The target is a thioesterase domain-containing protein from the mushroom Agaricus bisporus, and the sequence used here may be just one domain of it. Its binding site combines helices, strands and loops, with charged side chains lying beside nonpolar ones.

Target sequence: MSSSQRKVWLDPASLADEGDISEIGGNLPDHIKQQSLNVYLNMGVSTPSRFGYKLGRSVKWIEYSIHKNPERNGRAEAITLGEIVVTEDMLNGADTFHGACLAYLIDICGNGPVVIFGLDRGLITTGISQSLNVTFHSPAHLGDCLRIKSTCFGVGKRIRTAKCEIYEKESGRMICSGLLTTMEPDASRL

The starting design is a 94-residue minibinder: SAIEELAEYLVELNKEAQDEPLDLFRWYVKRAAYAFLAPDDDPDIEIDVDVKRHGNGGATVVIETASYGSKEVKYRDYEIDLSGDEPIVRKLPR

Backbone model:
Amino acid sequence: MSSSQRKVWLDPASLADEGDISEIGGNLPDHIKQQSLNVYLNMGVSTPSRFGYKLGRSVKWIEYSIHKNPERNGRAEAITLGEIVVTEDMLNGADTFHGACLAYLIDICGNGPVVIFGLDRGLITTGISQSLNVTFHSPAHLGDCLRIKSTCFGVGKRIRTAKCEIYEKESGRMICSGLLTTMEPDASRL
Amino acid sequence: SAIEELAEYLVELNKEAQDEPLDLFRWYVKRAAYAFLAPDDDPDIEIDVDVKRHGNGGATVVIETASYGSKEVKYRDYEIDLSGDEPIVRKLPR
């Protein structure tokens, strides 16, 4: 009954190991990579009937890492790097990558570095989305290969923020960027 | 003190984790270090851990802490020898 053992949105340690981490690079231990991937898959990416399943399943994970930033006096930053190829079912009526697809990707991919940052410290930092801010810079088209880079600079007790940058792999052209803020649900709902 | 309590915990953790891969043991040590040295999930404390295992079941743990709560970063670094039943803690110069 104590609030010190809160029920959380999603405990990474409670999730089955369903995804393959063997091709995910980066400098993190395998169990952190696996638990982080398990969280991603649990966001509707492992269940065909869920919203966004096909889109989320199309993301190929390249790297899960924590790096120290010398420009921020050595402060740790968690990074995930994903990759997606634009397919026809992702297009809007003008034949560009749908803005709602980009927003969805920021929502589900931006959570990754927040979870990684928490796991590295023995914290559960999963939560519910509080705000999603998206800026569209350039269109992407059928067949484009895009990189999805998400970065977490730290986690608060209840509020966690990550930036996400989606850019074309070959040219580096920025397609969209955004901020995802998540929060731990109130203990009264547990 | 918090560092001495952590060191006592790590002696027992080391005994329990002898069969765990080094990377997983290092992570257990890091998680424990955060629990003891950064209470209340203080976002301005960052901890790094390195672990060397010895062939006799002992281990040496280096814990580097940085506190960003003021304009000057404060460092408190420790070496902990887990080879005996009682840990040996040594504060490291920076």

The binder's second helix lies against target His31, Ile32 and the stretch from Leu119 to Gly122. The loop and strand that follow bring acidic side chains to target Lys68, Arg75 and Arg121. All structures and outcomes here are computed predictions, plausible but untested by experiment. Each mutant is made from, and compared with, the best design so far, called the reference.

What happens when K30Q, D44E and V73S are made together?

Result: Predicted binding is greatly reduced, and the mutant has no reliable placement on the target. In the reference, binder Lys30 on helix 2 forms a salt bridge with target Asp120, and binder Asp44 in the loop forms one with target Arg75. Glutamine removes the charge from the first pair, while glutamate lengthens the acid in the second. Binder Val73, on strand 3, only grazes target Asn73. A disturbed charge pair is a plausible cause, but the changes cannot be separated.

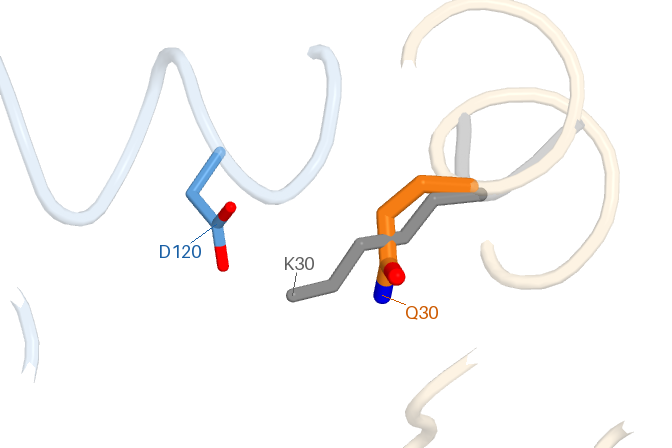
K30Q near target Asp120, with the mutant overlaid on the reference pose; the old side chain is gray, the new one orange and target residues blue. In every panel, a dashed line is a polar contact in that particular model; some don't hold up in repeat predictions, and the text doesn't count them.

How does the binder respond to K30Y, R31G, D40V and E46G?

Result: The mutant scores far below the reference, with no dependable bound structure. Binder Glu46, on strand 1, normally pairs with target Arg75 and Arg121 and hydrogen-bonds to the backbone of Ala76. Glycine has no side chain to offer them. Binder Arg31, which rests on target Gly122, also becomes glycine, a poor helix former. Lys30 loses its charge too, as does Asp40, a loop residue that just brushes target Lys157.

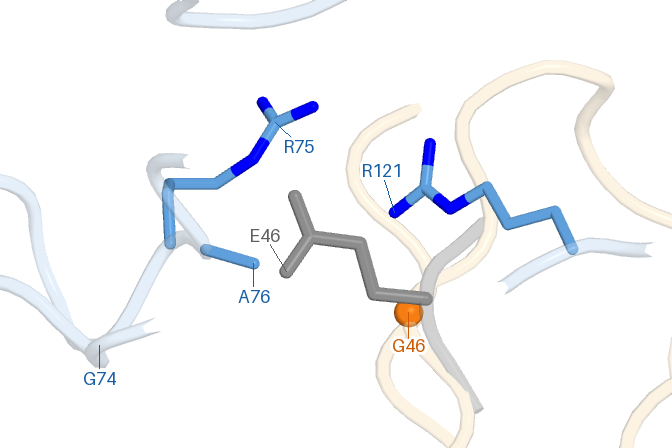
E46G overlaid on the reference pose, with target Gly74, Arg75, Ala76 and Arg121.

What do K30Y, D41Q and Y68F do?

Result: This mutant is inferior by the score, though it still docks. Binder Tyr30 hydrogen-bonds to target Asp120 in place of the salt bridge, and Gln41 lies against target Leu123 as the aspartate did. On strand 2, binder Phe68 keeps its ring against target Asn73 and Arg75 but lacks the hydroxyl that bonded to the Asn73 backbone.

Elsewhere, binder Trp27 trades its bond to the target Leu119 backbone for contact with Pro29 and Asp120. Binder Leu24 leaves target His31, and target Lys68 switches from binder Asp48 to Glu46. The loss may reflect weaker polar anchoring.

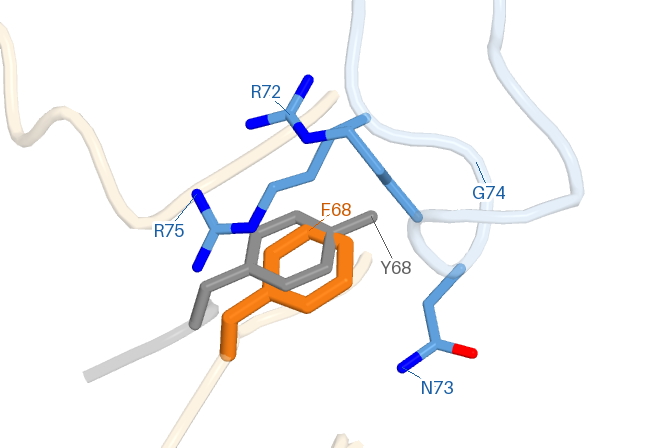
Y68F beside target Arg72, Asn73, Gly74 and Arg75.

Suppose the changes are D40N, D44T, I45K and E46M. What follows?

Result: A large predicted loss follows, and no trustworthy complex emerges. Three binder acids disappear, including Asp44 and Glu46, the partners of target Arg75. Binder Ile45, at the fringe of target Arg121, becomes a positively charged lysine. The stretch probably no longer complements the arginines it faces.

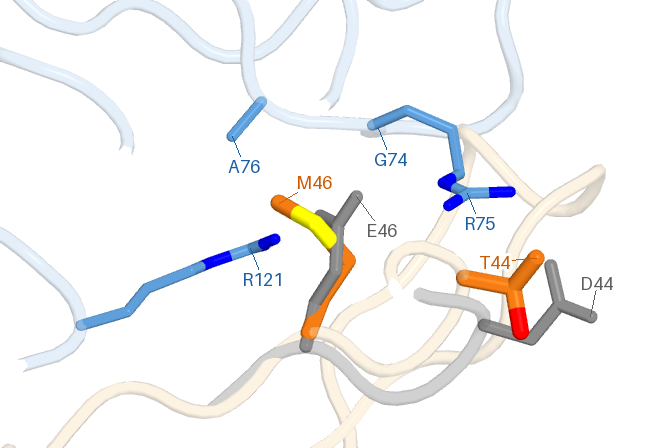
E46M and D44T superimposed on the reference pose, with target Gly74, Arg75, Ala76 and Arg121.

What is the effect of K30R, R31S, D40N and I45L?

Result: The set is predicted to weaken binding sharply, leaving the pose uncertain. Arginine keeps the positive charge facing target Asp120, and leucine keeps binder position 45 nonpolar. Asn40 drops a charge near target Lys157, and Ser31 gives up the long side chain that covered target Gly122. That cover may matter, but no change is tested alone.

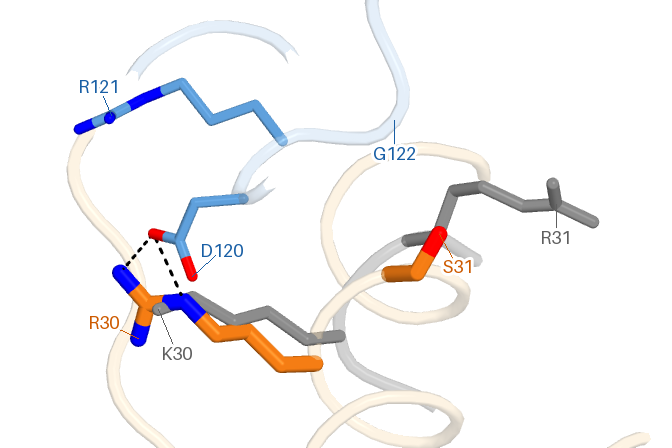
K30R and R31S with target Asp120, Arg121 and Gly122.

How do L24I, D40V and E46M fare?

Result: They score far below the reference, and the binder finds no settled position. Binder Leu24, on helix 2 against target His31, becomes its beta-branched isomer, and Asp40 turns nonpolar. Methionine roughly matches the length of binder Glu46 but cannot form its salt bridges. Losing that acid is a reasonable suspect, as in the earlier mutants that replace it.

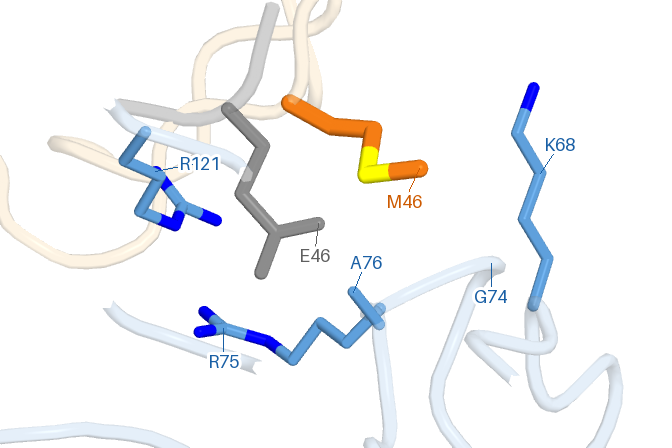
E46M among target Lys68, Gly74, Arg75, Ala76 and Arg121.

What does K30E do by itself?

Result: Predicted binding is strongly reduced, with no credible docking. Here the loss belongs to one change. Binder Lys30 pairs with target Asp120, and glutamate would put a negative charge opposite another. Attraction presumably turns into repulsion.

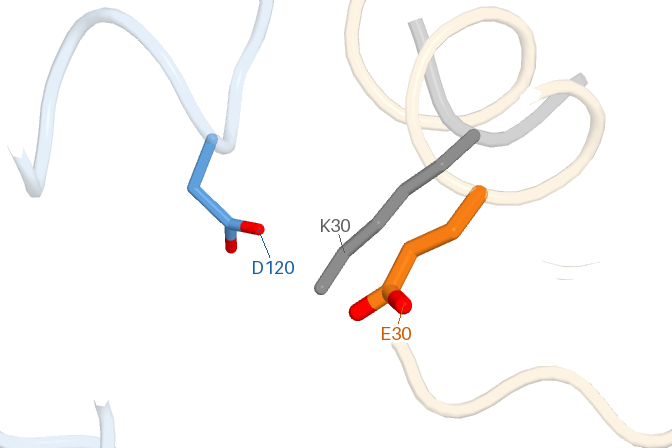
K30E next to target Asp120.

What does D41F do by itself?

Result: Predicted binding is improved. In the binder's loop, Asp41 lay only against target Leu123, whereas Phe41 also reaches Val155, Gly156 and Lys157. Leucine, valine, an exposed glycine and the hydrocarbon stem of a lysine offer a largely nonpolar surface, which likely suits a ring better than a carboxylate. The gain comes even though binder Lys30 sits less snugly on target Asp120. D41F is carried into the new reference.

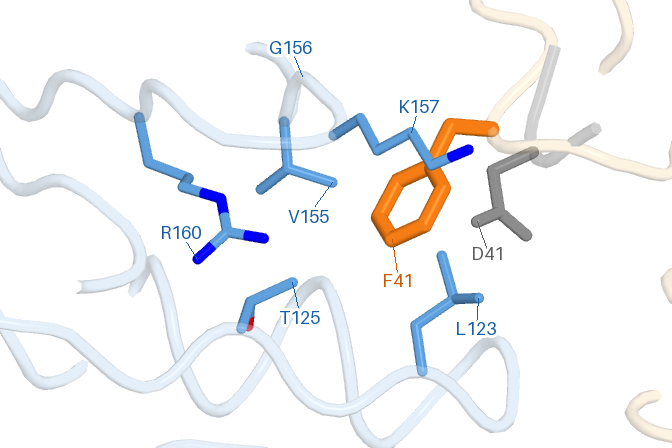
D41F with target Leu123, Thr125, Val155, Gly156, Lys157 and Arg160.

What comes of L24G, Y34M, F41Y and P43Q?

Result: The mutant is far inferior by the score and has no convincing pose. On helix 2, Gly24 removes the side chain that met target His31, and Met34 removes the ring lying on target Arg121. In the loop, Tyr41 adds a hydroxyl near the nonpolar patch. Gln43 loosens a backbone that hydrogen-bonds to target Arg75. Any of these could contribute.

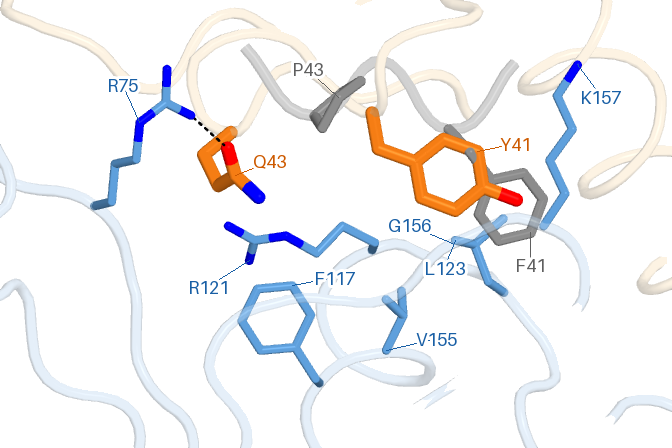
F41Y and P43Q with target Arg75, Phe117, Arg121, Leu123 and Val155 through Lys157.

What about Y34W, F41I, E46T and V73I?

Result: This is a large predicted loss, without a well-defined complex. Binder Trp34 brings a bulkier ring to target Arg121, and Ile41 replaces the flat ring at target Leu123 and Val155 with a shorter, branched group. Thr46 is probably too short to bond with the target Ala76 backbone as glutamate does. Any effect of the larger Ile73 near target Asn73 is hidden among these.

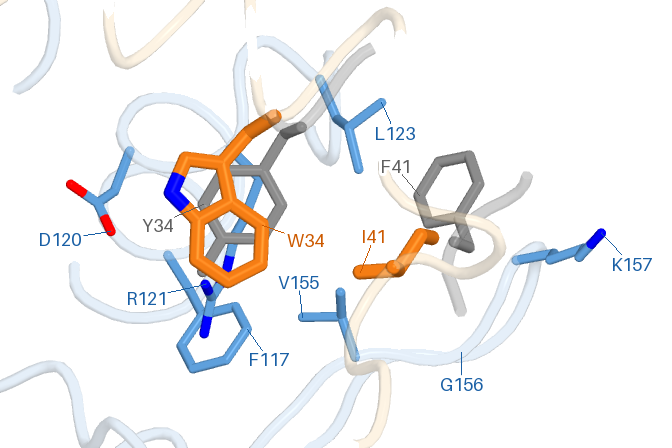
F41I and Y34W with target Phe117, Asp120, Arg121, Leu123 and Val155 through Lys157.

Where do Y34I, Y68Q and V73Y lead?

Result: Predicted binding is much reduced, and the binder's placement is unresolved. Two binder rings are removed: Tyr34 against target Arg121, and Tyr68 against target Asn73 and Arg75. Aromatic faces pack well on arginine, and isoleucine and glutamine may be poor substitutes. Tyr73 also adds considerable bulk near target Asn73.

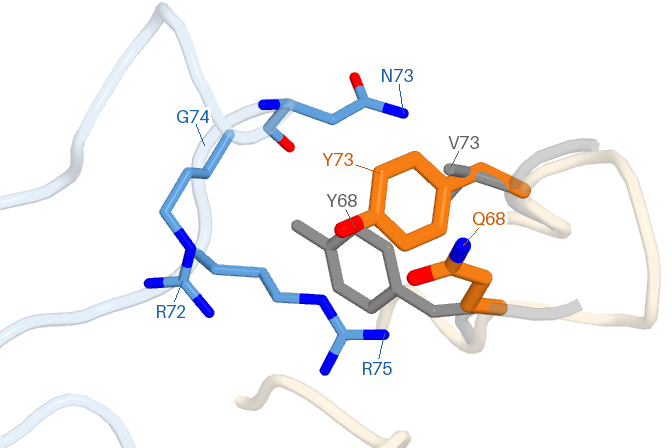
Y68Q and V73Y laid over the reference pose, with target Arg72, Asn73, Gly74 and Arg75.

How does a mutant with L24F, R31I, P43H and D48N compare?

Result: It scores far below the reference, with no reliable binding mode. Asn48, on strand 1, cannot keep the salt bridge to target Lys68. Ile31 shortens the side chain over target Gly122, Phe24 enlarges the one at target His31, and His43 alters the loop beside target Arg75. The old contacts do not single out a cause.

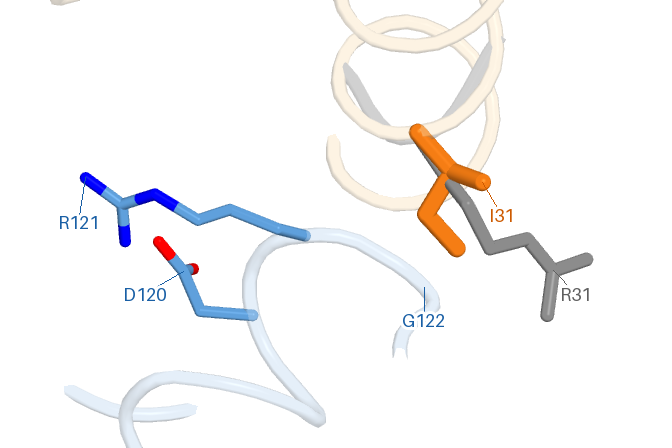
R31I overlaid on the reference pose, near target Asp120, Arg121 and Gly122.

What happens with L24N, V29I, V62I and V73I?

Result: Together they are predicted to strengthen binding. Binder Asn24 still meets target His31, so that contact does not require leucine. Ile73 now rests against target Asn73, which valine only skimmed. Ile29 on helix 2 and Ile62 on strand 2 make no lasting target contact and may act through the binder's own packing.

Meanwhile, binder Trp27 reaches target Pro29, Lys30 settles back onto Asp120, and Glu46 regains a salt bridge with Arg121 that had lapsed. No single change can claim the gain, and all four enter the reference.

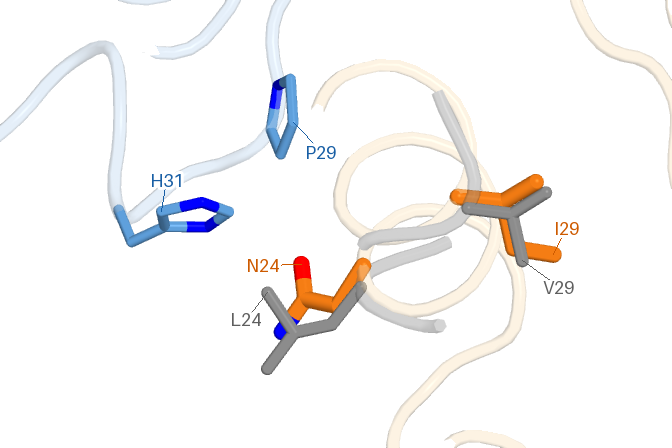
L24N and V29I with target Pro29 and His31.

What do P43N, T65V and S67Y bring?

Result: The mutant is superior by the score. Binder Asn43 keeps the backbone hydrogen bond to target Arg75, and it adds contact with Gly154 and a hydrogen bond to the Val155 backbone. A small amide can satisfy an exposed backbone group as proline cannot. This is an appealing explanation, although Val65 and Tyr67, on strand 2 with no persistent target contact, could help indirectly. All three are carried forward.

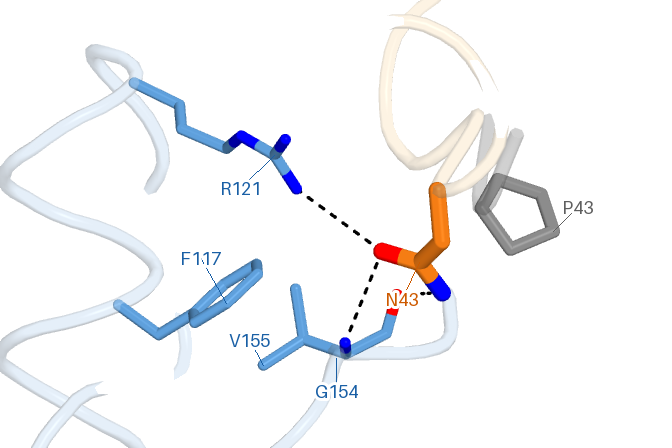
P43N with target Phe117, Arg121, Gly154 and Val155.

How does the design take K30R, A35P, F36S and D48E?

Result: Predicted binding is greatly reduced, although the mutant does dock. Binder Arg30 and Glu48 preserve the salt bridges to target Asp120 and Lys68 and add packing against them. On helix 2, however, Ala35 and Phe36 both lay against target Met1. Pro35 only brushes target Arg121, and Ser36 has no stable partner. Lost nonpolar contact and a helix strained by proline are likely causes.

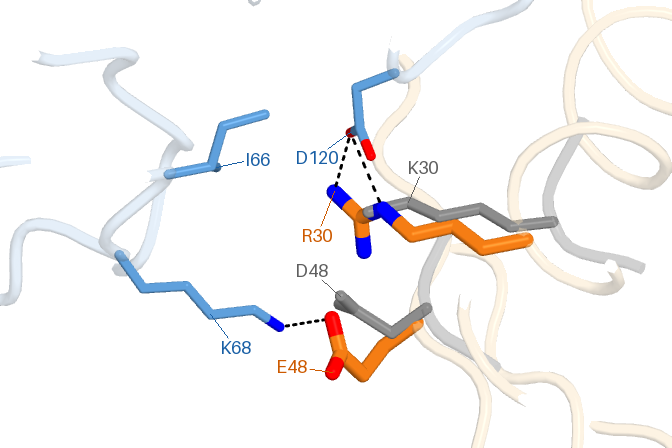
K30R and D48E with target Ile66, Lys68 and Asp120.

What is the outcome of F41Y, N43I, D44Q and Y68H?

Result: A large predicted loss, with no secure pose. Binder Phe41, which by now also touches target Arg6, gains a polar hydroxyl. Ile43 cannot make a side-chain hydrogen bond to target Val155, and Gln44 cannot form the salt bridge to target Arg75. His68 is probably too short to reach the target Asn73 backbone. The damage may well be shared.

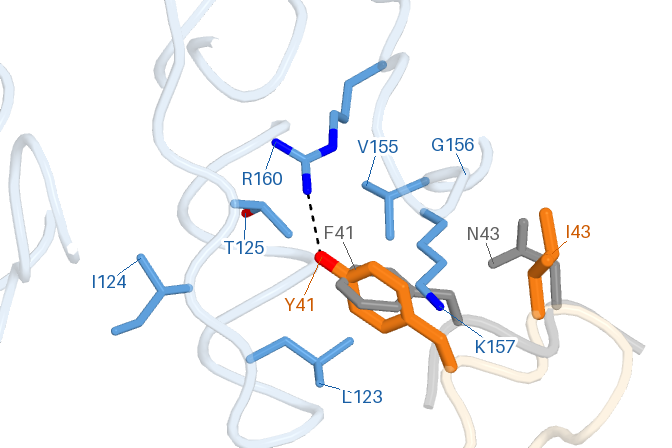
F41Y and N43I with target Leu123, Ile124, Thr125, Val155, Gly156, Lys157 and Arg160.

The best design overall carries L24N, V29I, D41F, P43N, V62I, T65V, S67Y and V73I. It scores far above the start, and its interface is predicted with confidence.

Final sequence: SAIEELAEYLVELNKEAQDEPLDNFRWYIKRAAYAFLAPDFDNDIEIDVDVKRHGNGGATVIIEVAYYGSKEIKYRDYEIDLSGDEPIVRKLPR

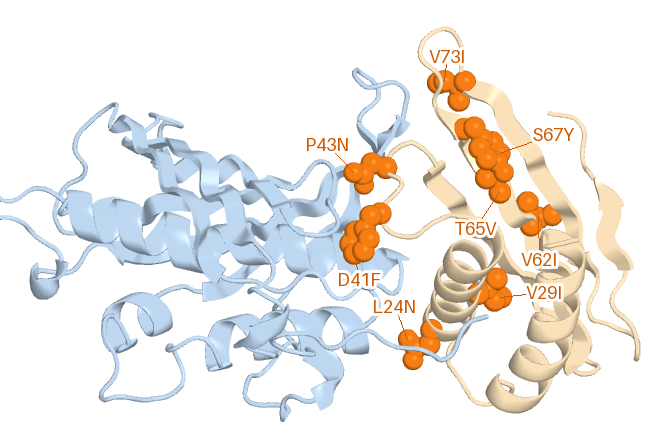
The whole final complex, with the target pale blue, the binder pale orange and side chains that differ from the start as orange spheres.

What, then, does this target want from a binder? The predictions favor matched charges around well-fitted nonpolar contacts. The clearest evidence, from single changes, supports phenylalanine at binder position 41, against target Leu123 and Val155 through Lys157, and lysine over an acid at position 30, opposite target Asp120.

Evidence from grouped changes is less direct. It favors binder acids at 44, 46 and 48, facing target Arg75, Arg121 and Lys68, and tyrosines at 34 and 68 that both pack and hydrogen-bond. It also supports Arg31 over target Gly122, Asn43 at the target Val155 backbone and Ile73 against target Asn73. The final model further rests binder Trp27 on target Pro29, His31 and Ile32, and binder Tyr9, Ala35 and Phe36 on target Met1.

The predictions argue against reversing the charge at position 30, stripping acids from the loop and first strand, removing the interface rings, or putting glycine or proline into helix 2.